Student: The target is large ribosomal subunit protein uL11 from Aeropyrum pernix: MVKGSQVKPSTTELLLKAVSAKAPSGDPIHQKIGDLPFEKIVEIAIEKKPDLLAKTLKAAVKTILGSARSIGVTVDGKDPKEVTRQVDEGVYDAVLAKYEEKWEEAEG

The starting antibody Fv is: VH: EVQLVQSGAEVKKPGASVKVSCKASGYTFTNYFMHWVRQAPGQGLEWIGGIHPDYDKPYYRRKFQGRVTMTADTSTSTVYMELSSLRSEDTAVYYCARLLGYDPDDDEISDYWGQGTLVTVSS VL: DVQVTQSPSSLSASVGDRVTITCRSSQSLLLNNGINPLSWYLHKPGKAPQLLIYDASTRASGVPDRFSGSGSGTDFTLTISSLQPEDFATYYCLQLKFQQYTFGQGTKVEIK

Co-folded model of the target and the binder:
């Protein structure tokens, strides 16, 4: 019972921690606060699975990419919108496959 | 269709507080900052501050620090701005606005503004 | 805080006139990526402000091509090439580089 009382961090808080930033960018289009490798986005998607509506890892990852874009975090040096397009085109399928078992095992 | 719908006009006495609401629809509420801007009669536009709904620390214009509180309720997709210790010079139309954000479907940059809320402070 | 000053404070013009409004920032708005986050707005009494130009020179969607923006660093210009009846309004620039976001004081464009 005691263990279940911890406050879960928001997606924004996880992203900020990952880039070591204090706050979201107030101008995320122009002023970036950090960059993450794609695999970190996948790890955050898996951690947030219980809170996401997404039914697949790919859909969850795209949700996290949207959050990253909203606060000024880039992914693999690119705008998260471009990364989302590349996910849809299958560019990251091999990386996603490495995490599929962790995704399926995650509670959510 | 993105919409920002604000609460109705308010009349207050000096020293009171006012809380204006802004209900958002038509987009992912937690993916965009919401800003507040006001215009007093005969004056220009003035930025008051902004809040990211997925983060709990708003940004305030320095002159309002200590008198303004912005909050977001993600369950209702509503942002609130409360201004305390009201003075006659706080009489203004208050706008919520989603400034310079990417539209989800076509990646165009857009603004969306609420209809404005008149707050009148009179003795 | 960054100060943003518009010139002129008001002007009178006729339909068809070319109108030029300037906006000067006390500090450079140029970002390392070459972008100037300065917007231009049109505002009429009783209506919400309307975005015309963002990033100093990019016209917002649906904005007629008679509106154009230019400038970089500290000096910016909004030009209306041929004023229309619906263009009589107050115009504002807004700087978005520094977190204490700052509107210019406004330029009222009135019918001559």
């Amino acid at each position: 019972m005691v263990k279940g009382s911890q406050v879960k961090p928001s997606t924004t808080e996880l992203l900020l921690k990952a880039v070591s930033a204090k706050a979201p960018s107030g101008d995320p289009i122009h002023q970036k606060i950090g960059d993450l490798p794609f695999e970190k986005i996948v790890e955050i998607a898996i951690e947030k699975k219980p809170d996401l509506l997404a039914k697949t890892l790919k859909a969850a990852v795209k949700t996290i990419l949207g959050s990253a874009r909203s606060i000024g975090v880039t992914v693999d040096g690119k705008d998260p919108k471009e990364v989302t397009r590349q996910v849809d085109e299958g560019v990251y399928d091999a990386v996603l496959a490495k995490y599929e078992e962790k995704w399926e095992e995650a509670e959510g | 269709e993105v919409q920002l719908v604000q609460s109705g006009a308010e009349v207050k006495k000096p020293g009171a507080s006012v809380k204006v609401s802004c209900k958002a629809s038509g987009y992912t509420f937690t993916n965009y900052f919401m800003h507040w801007v006001r215009q007093a009669p005969g004056q220009g536009l003035e930025w008051i501050g902004g809040i990211h709904p997925d983060y709990d620390k708003p940004y305030y214009r320095r002159k309002f620090q200590g008198r303004v509180t912005m909050t977001a309720d993600t369950s209702t997709s509503t942002v609130y701005m409360e201004l305390s210790s009201l003075r006659s010079e706080d009489t203004a139309v208050y706008y919520c606005a989603r400034l310079l954000g990417y539209d989800p479907d076509d990646d165009e940059i857009s603004d969306y503004w609420g209809q404005g809320t008149l707050v009148t402070v009179s003795s | 805080d960054v100060q943003v000053t518009q010139s002129p404070s008001s002007l009178s013009a006729s339909v068809g006139d070319r109108v030029t409004i300037t906006c000067r920032s006390s500090q450079s708005l140029l970002l390392n990526n070459g972008i100037n986050p300065l917007s231009w707005y049109l505002h009429k009494p009783g209506k919400a402000p309307q975005l015309l130009i963002y990033d100093a020179s990019t016209r917002a969607s649906g904005v007629p091509d008679r509106f154009s923006g230019s400038g970089s660093g500290t000096d910016f210009t909004l030009t209306i090439s041929s004023l229309q009846p619906e263009d009589f309004a107050t115009y504002y620039c807004l700087q978005l580089k520094f977190q204490q976001y700052t509107f210019g004081q406004g330029t009222k464009v009135e019918i001559k």

Tutor: Every structure and outcome here is a computer prediction, with no experiment to confirm it.

Student: Numbering each chain sequentially, with H: for heavy, L: for light and no prefix for the target, in which direction does H:D54->H/H:P104->Y/H:I109->D push binding?

Tutor: Steeply downward, in the prediction. In the parent sequence, H:D54 hydrogen-bonds to S10 and T12, H:P104 grazes K81, and H:I109 rests against I29. The mutant has no reliable placement on the target. Lost hydrogen bonds or a charge beside nonpolar I29 could be responsible, but the three mutations can't be separated.

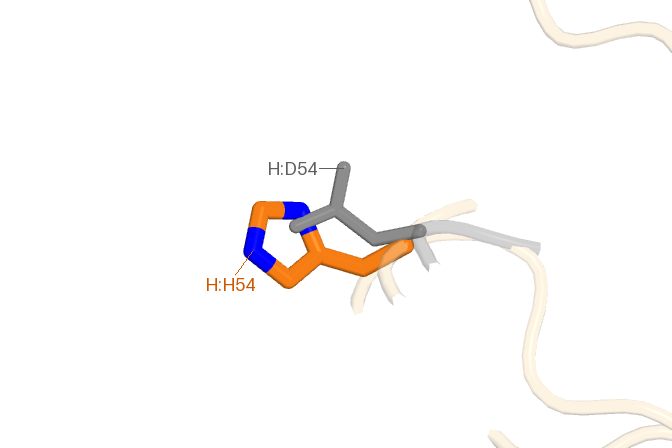
H:D54->H, old binder overlaid on the new pose, with the old side chain gray and the new orange; target residues, blue in other close-ups, are too distant to appear. Throughout, dashed lines are the polar contacts of just the one model drawn; some don't hold up in repeat predictions, and the text doesn't count them.

Student: What's the likely effect of H:H52->I/L:L96->T/L:Y101->R?

Tutor: A large predicted loss in binding. H:H52 in CDR-H2 normally hydrogen-bonds to S70 and touches I71, while in CDR-L3 the L:L96 backbone bonds to Q31 and L:Y101 to the G26 backbone. The new complex is too uncertain to show which change matters.

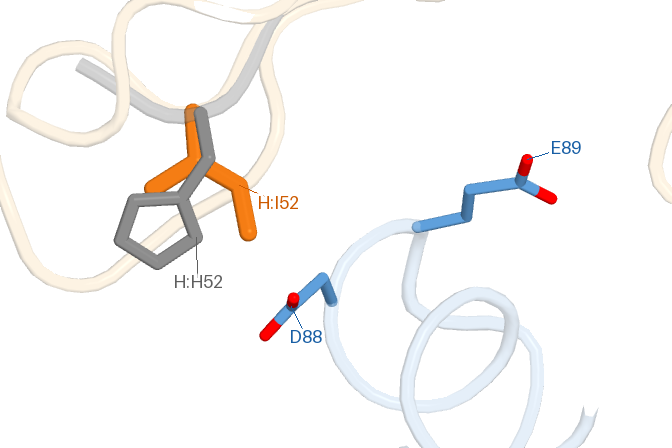
H:H52->I, with the old binder laid onto the new pose, near target D88 and E89.

Student: Say whether L:Y101->R alone raises binding.

Tutor: It is predicted to, and this design becomes the parent sequence. Arginine keeps the hydrogen bond to the G26 backbone, so the contacts don't explain the gain, though its positive charge may suit nearby D27. Suspicion for the previous loss shifts toward the other two mutations.

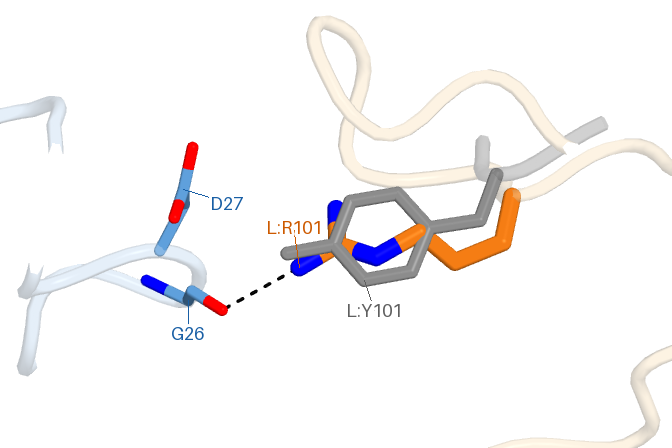
L:Y101->R beside target G26 and D27.

Student: I need a short answer: what is the expected effect of H:H52->M?

Tutor: It is expected to diminish binding greatly. No dependable pose emerges. Methionine is flexible and a poor hydrogen-bond partner, so it probably can't replace a ring that both bonds to S70 and leans on I71.

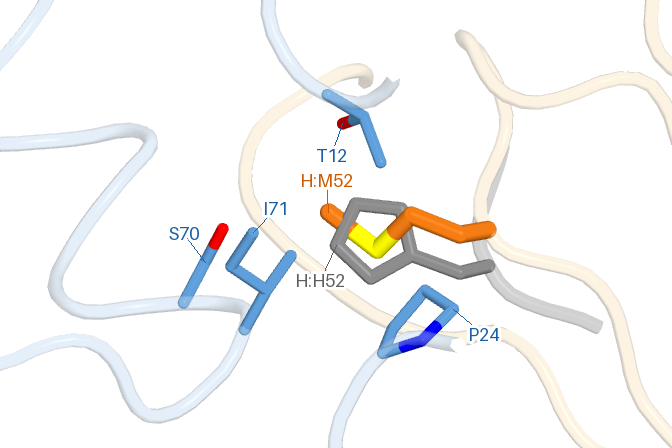
H:H52->M with target T12, P24, S70 and I71.

Student: How does H:N31->S fare compared with the parent sequence?

Tutor: It fares far worse in the prediction. H:N31 in CDR-H1 lies against S70, whereas the serine bonds to S70 through its backbone. Elsewhere, H:D56 and H:D107 gain salt bridges to K3 and R85, and H:Y102 gains a hydrogen bond to R69. These contacts don't account for the loss, a reminder that added bonds needn't mean a better design.

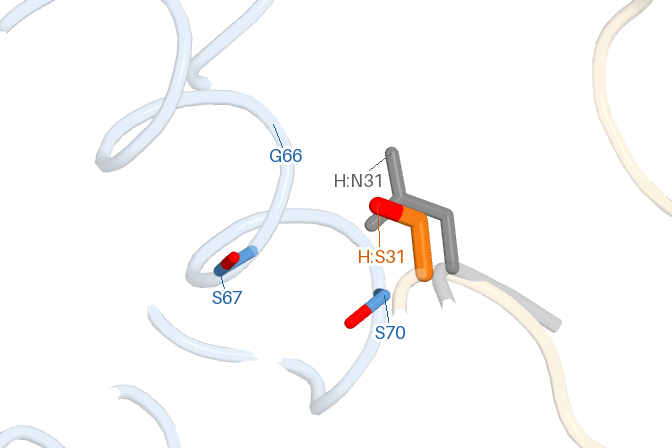
H:N31->S with target G66, S67 and S70.

Student: Is L:L96->N likely to be harmful to binding?

Tutor: Yes, it is predicted to be harmful. In the current parent sequence, leucine only brushes D27 and Q31. Asparagine hydrogen-bonds to D27 and, through its backbone, to Q31, while H:H52 and H:Y59 gain packing. Perhaps those bonds don't repay the cost of taking a polar amide out of water.

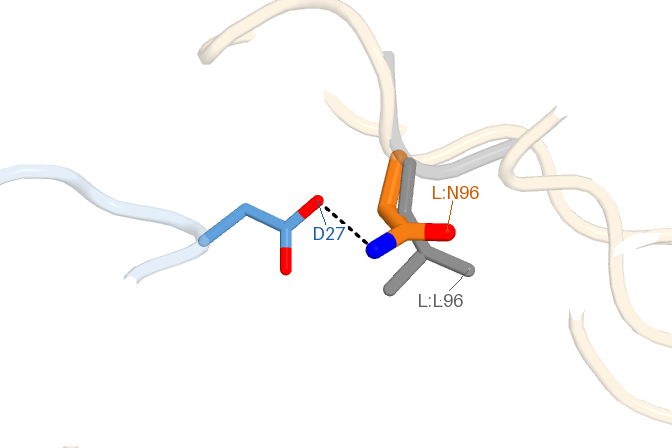
L:L96->N next to target D27.

Student: In which direction does H:Y59->W/H:L100->M/L:N33->Y push binding?

Tutor: Nowhere much; predicted binding stays put, and so does the parent sequence. Position H:59 trades a hydrogen bond to the P24 backbone for packing against G26. H:M100 skims I29 and H30, where leucine skimmed I29, and L:Y33 loses asparagine's faint touch on H30. The changes may each be small, or they may cancel.

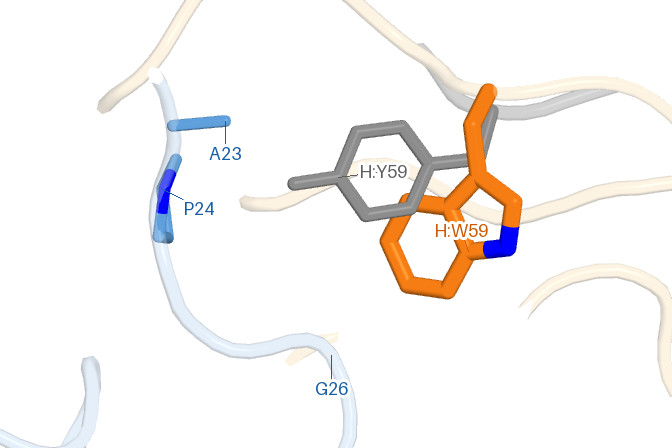
H:Y59->W with target A23, P24 and G26.

Student: What's the likely effect of H:F33->V/H:I109->M/L:L31->T?

Tutor: Likely a large loss, as modelled. All three original residues lie against one target loop: H:F33 on P24, S25 and G26, H:I109 on I29, and L:L31 on H30 and Q31. The mutant can't be placed with confidence. The smaller valine and threonine may cover too little of that loop, though no single mutation can be blamed.

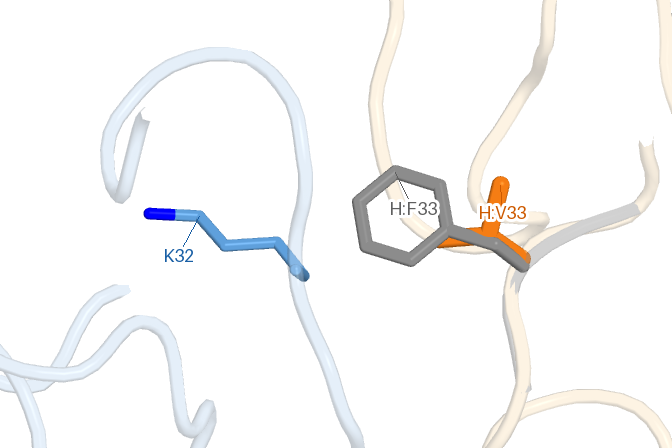
H:F33->V, with the old binder superimposed on the new pose, near target K32.

Student: Say whether H:Y55->R raises binding.

Tutor: It doesn't; it lowers predicted binding sharply. This CDR-H2 tyrosine nestles among T12, L16, A23 and P24 and hydrogen-bonds to the K22 backbone. With arginine, the binder finds no settled position. A flexible, charged side chain probably suits this largely nonpolar patch much less than a ring does.

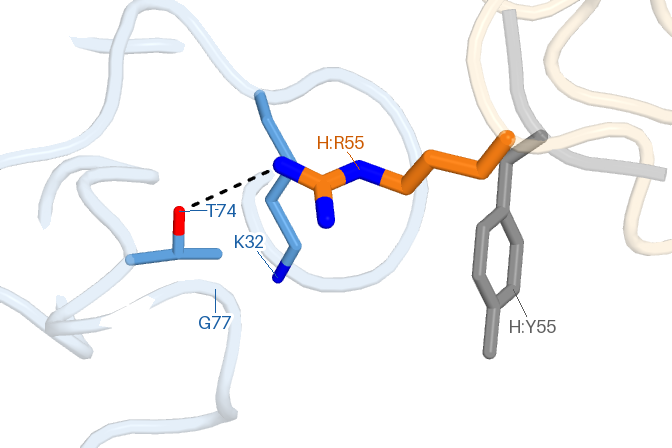
H:Y55->R, with the old binder laid onto the new pose, near target K32, T74 and G77.

Student: Briefly, what is the expected effect of L:P37->L?

Tutor: It is expected to diminish binding severely. This CDR-L1 proline makes only glancing contact with D27 and H30, yet leucine leaves no trustworthy pose. Direct contacts explain little here. Proline may hold the binder's loop in shape, or leucine may be too bulky for the space.

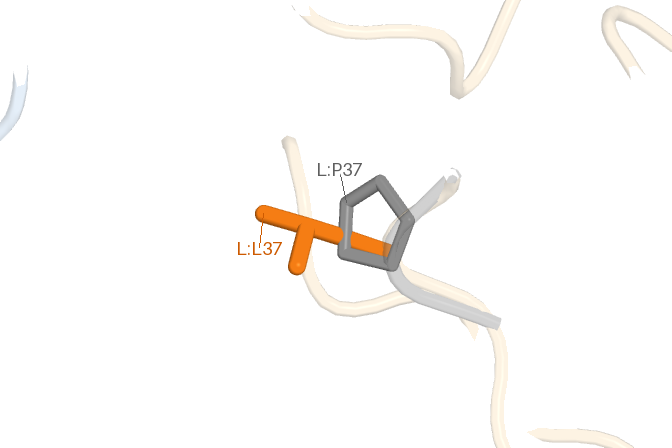
L:P37->L, with the old binder overlaid on the new pose and no target residue near enough to draw.

Student: How does H:F33->N/L:N33->E/L:D55->K fare against the parent sequence?

Tutor: It is predicted to fare much worse. It removes the H:F33 ring from P24, S25 and G26 and alters two neighbors of H30: L:N33, which grazes it, and L:D55 in CDR-L2, which hydrogen-bonds to it. The resulting arrangement is unreliable. The lost ring and the charge reversal at L:55 are both plausible causes.

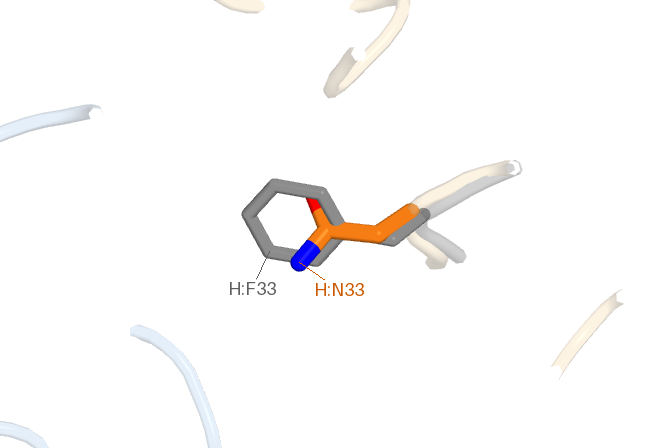
H:F33->N, with the old binder superimposed on the new pose and no target residue within drawing range.

Student: Is H:D107->E likely to be harmful to binding?

Tutor: No, it is predicted to be neutral, and it isn't kept. The CDR-H3 aspartate forms a salt bridge with R69. The longer glutamate pairs with both R69 and K81 and lies against K81, while L:L31 loses its packing with Q31. Either acid seems to serve this basic patch.

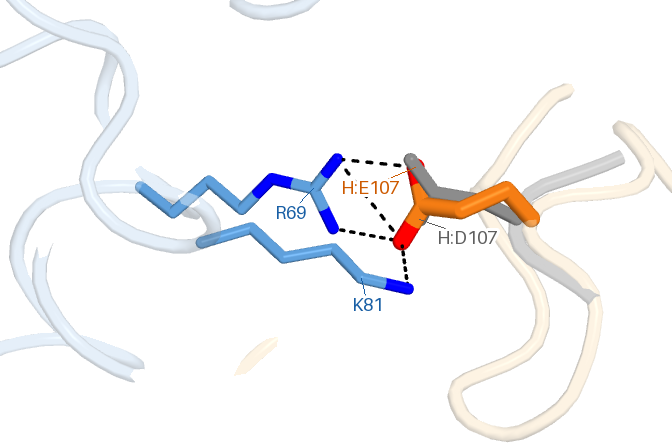
H:D107->E with target R69 and K81.

Student: In which direction does H:Y55->E/L:N33->L/L:K97->S push binding?

Tutor: Far downward, by the computation. The parent sequence has H:Y55 in its nonpolar patch, L:N33 brushing H30, and the L:K97 backbone bonded to Q31. No convincing complex forms with the mutant. Given the arginine result, a charge at H:55 is a natural suspect, although the other mutations may contribute.

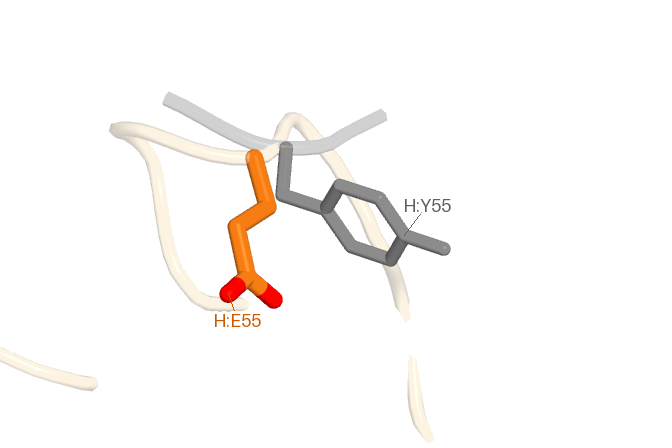
H:Y55->E, with the old binder laid onto the new pose and no target residue close enough to show.

Student: What's the likely effect of H:Y55->F?

Tutor: No real change in predicted binding, so the parent sequence keeps tyrosine. Phenylalanine gives up the hydrogen bond to K22 but still sits against T12, L16, A23 and P24. New contacts also join H:N31 to G66, H:H52 to S70 and the H:D54 backbone to K3. Taken with the charged variants, this suggests that the ring matters and the hydroxyl is dispensable.

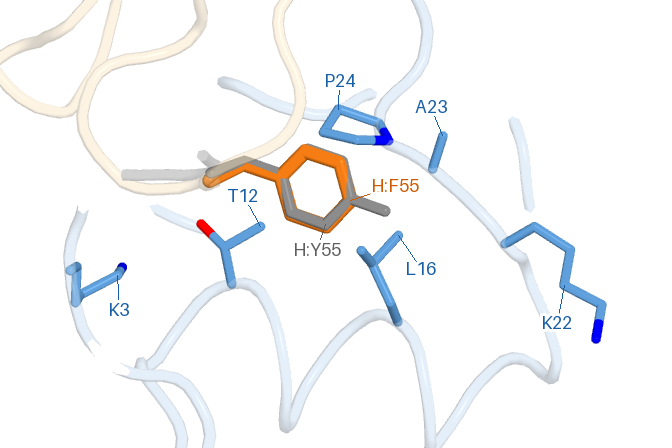
H:Y55->F with target K3, T12, L16, K22, A23 and P24.

Student: Say whether L:L96->I raises binding.

Tutor: It does in the prediction, and it joins the parent sequence. Leucine hardly reaches D27 and Q31, whereas isoleucine settles against D27, although H:N31 loses its packing with S70. Since asparagine bonds to D27 and does worse, a well-shaped nonpolar side chain seems more useful here than a polar one.

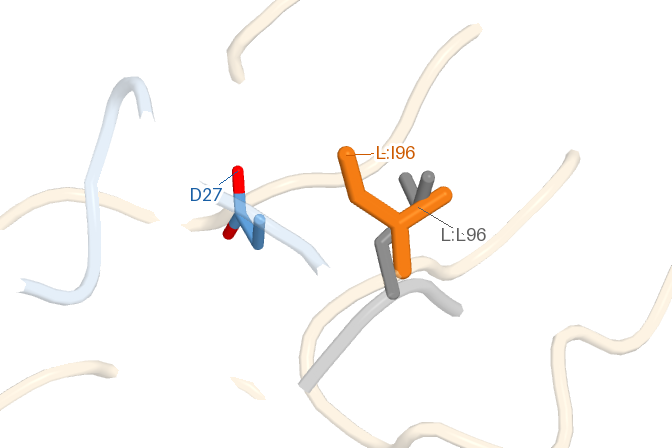
L:L96->I beside target D27.

Student: In short, what is the expected effect of H:F33->W/L:N32->D/L:I35->V?

Tutor: It is expected to enhance binding, and all three mutations carry forward. H:F33 covers S25, G26 and P28 in the parent sequence. Tryptophan covers those plus P24 and hydrogen-bonds to the S25 backbone. Position L:32 has no stable contact before or after, and L:V35 rests on H30 as isoleucine does. An unfavorable approach of H:D56 to E13 also disappears. The larger ring with its NH donor is an appealing explanation, but no design isolates it.

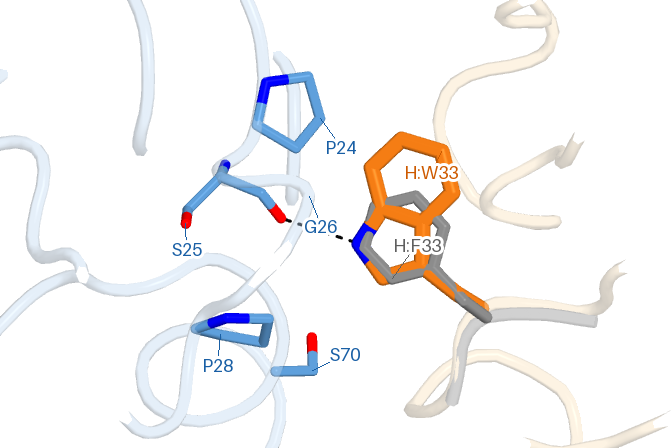
H:F33->W with target P24, S25, G26, P28 and S70.

Student: How does H:H52->F fare compared with the parent sequence?

Tutor: It fares worse, as modelled. Phenylalanine contacts T12, P24, S70 and I71 but can't hydrogen-bond to S70. H:N31 gains a bond to S67, yet H:D56 again approaches like-charged E13, and packing is lost between H:W33 and P28, H:Y55 and T12, and H:D107 and K81. Together with the methionine and isoleucine designs, this suggests that the site prefers histidine's compact, polar ring.

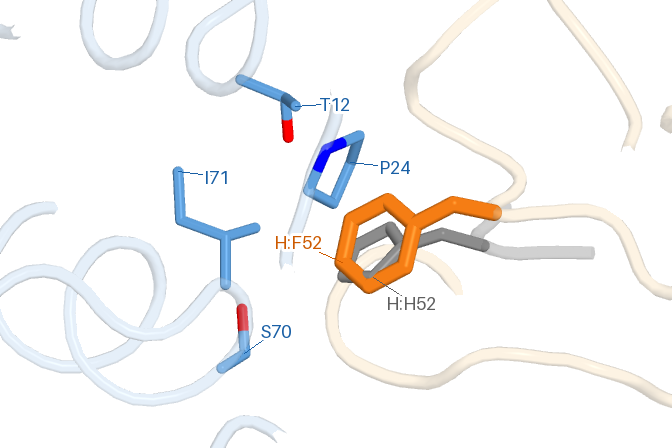
H:H52->F with target T12, P24, S70 and I71.

Student: Is H:Y55->F/L:K97->H/L:F98->G likely to be harmful to binding?

Tutor: No, it is predicted to be beneficial, and all three are kept. H:F55 again retains the packing without the K22 bond. L:H97 loses the backbone bond to Q31, while L:G98 lightly meets G26, D27 and Q31, where phenylalanine has no lasting contact. Neighboring L:Q99 gains a hydrogen bond to the P24 backbone. Because H:Y55->F alone is neutral in an earlier parent sequence, the CDR-L3 pair may be responsible, perhaps by letting that loop sit closer.

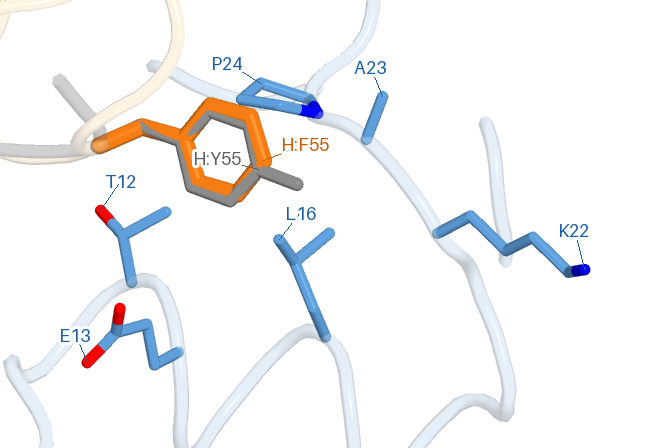
H:Y55->F with target T12, E13, L16, K22, A23 and P24.

Student: Which design is best overall?

Tutor: That one, which is predicted to bind far better than the start and has a confidently modelled interface. It carries H:F33->W/H:Y55->F/L:N32->D/L:I35->V/L:L96->I/L:K97->H/L:F98->G/L:Y101->R.

Its sequence is: VH: EVQLVQSGAEVKKPGASVKVSCKASGYTFTNYWMHWVRQAPGQGLEWIGGIHPDFDKPYYRRKFQGRVTMTADTSTSTVYMELSSLRSEDTAVYYCARLLGYDPDDDEISDYWGQGTLVTVSS VL: DVQVTQSPSSLSASVGDRVTITCRSSQSLLLDNGVNPLSWYLHKPGKAPQLLIYDASTRASGVPDRFSGSGSGTDFTLTISSLQPEDFATYYCLQIHGQQRTFGQGTKVEIK

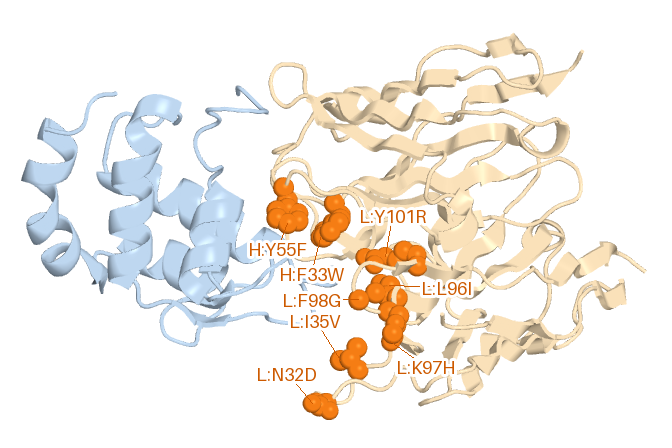
The whole final complex, with the target pale blue, the binder pale orange and side chains that differ from the start as orange spheres.

Student: What does this target want from a binder?

Tutor: The predictions favor close coverage of the target loop from K22 to Q31. That means aromatic rings at H:33 and H:55, with tryptophan over P24, S25 and G26, and phenylalanine or tyrosine against T12, L16, A23 and P24. From the light chain, they favor isoleucine at L:96 against D27 and arginine at L:101 bonding to the G26 backbone. The best design also has L:Q99 bonding to the P24 backbone, H:Y102 and H:I109 on I29, and L:V35 and L:D55 on H30.

On the neighboring helices, they favor histidine at H:52 for S70 and I71, and accept either acid at H:107 for R69 and K81, with H:D54 retained for T12.

They argue against a charge at H:55, asparagine at L:96, and replacing H:N31, H:H52 or L:P37. Small side chains at H:33, an acid at H:109 and lysine at L:55 also look risky, though that evidence comes only from combined mutations.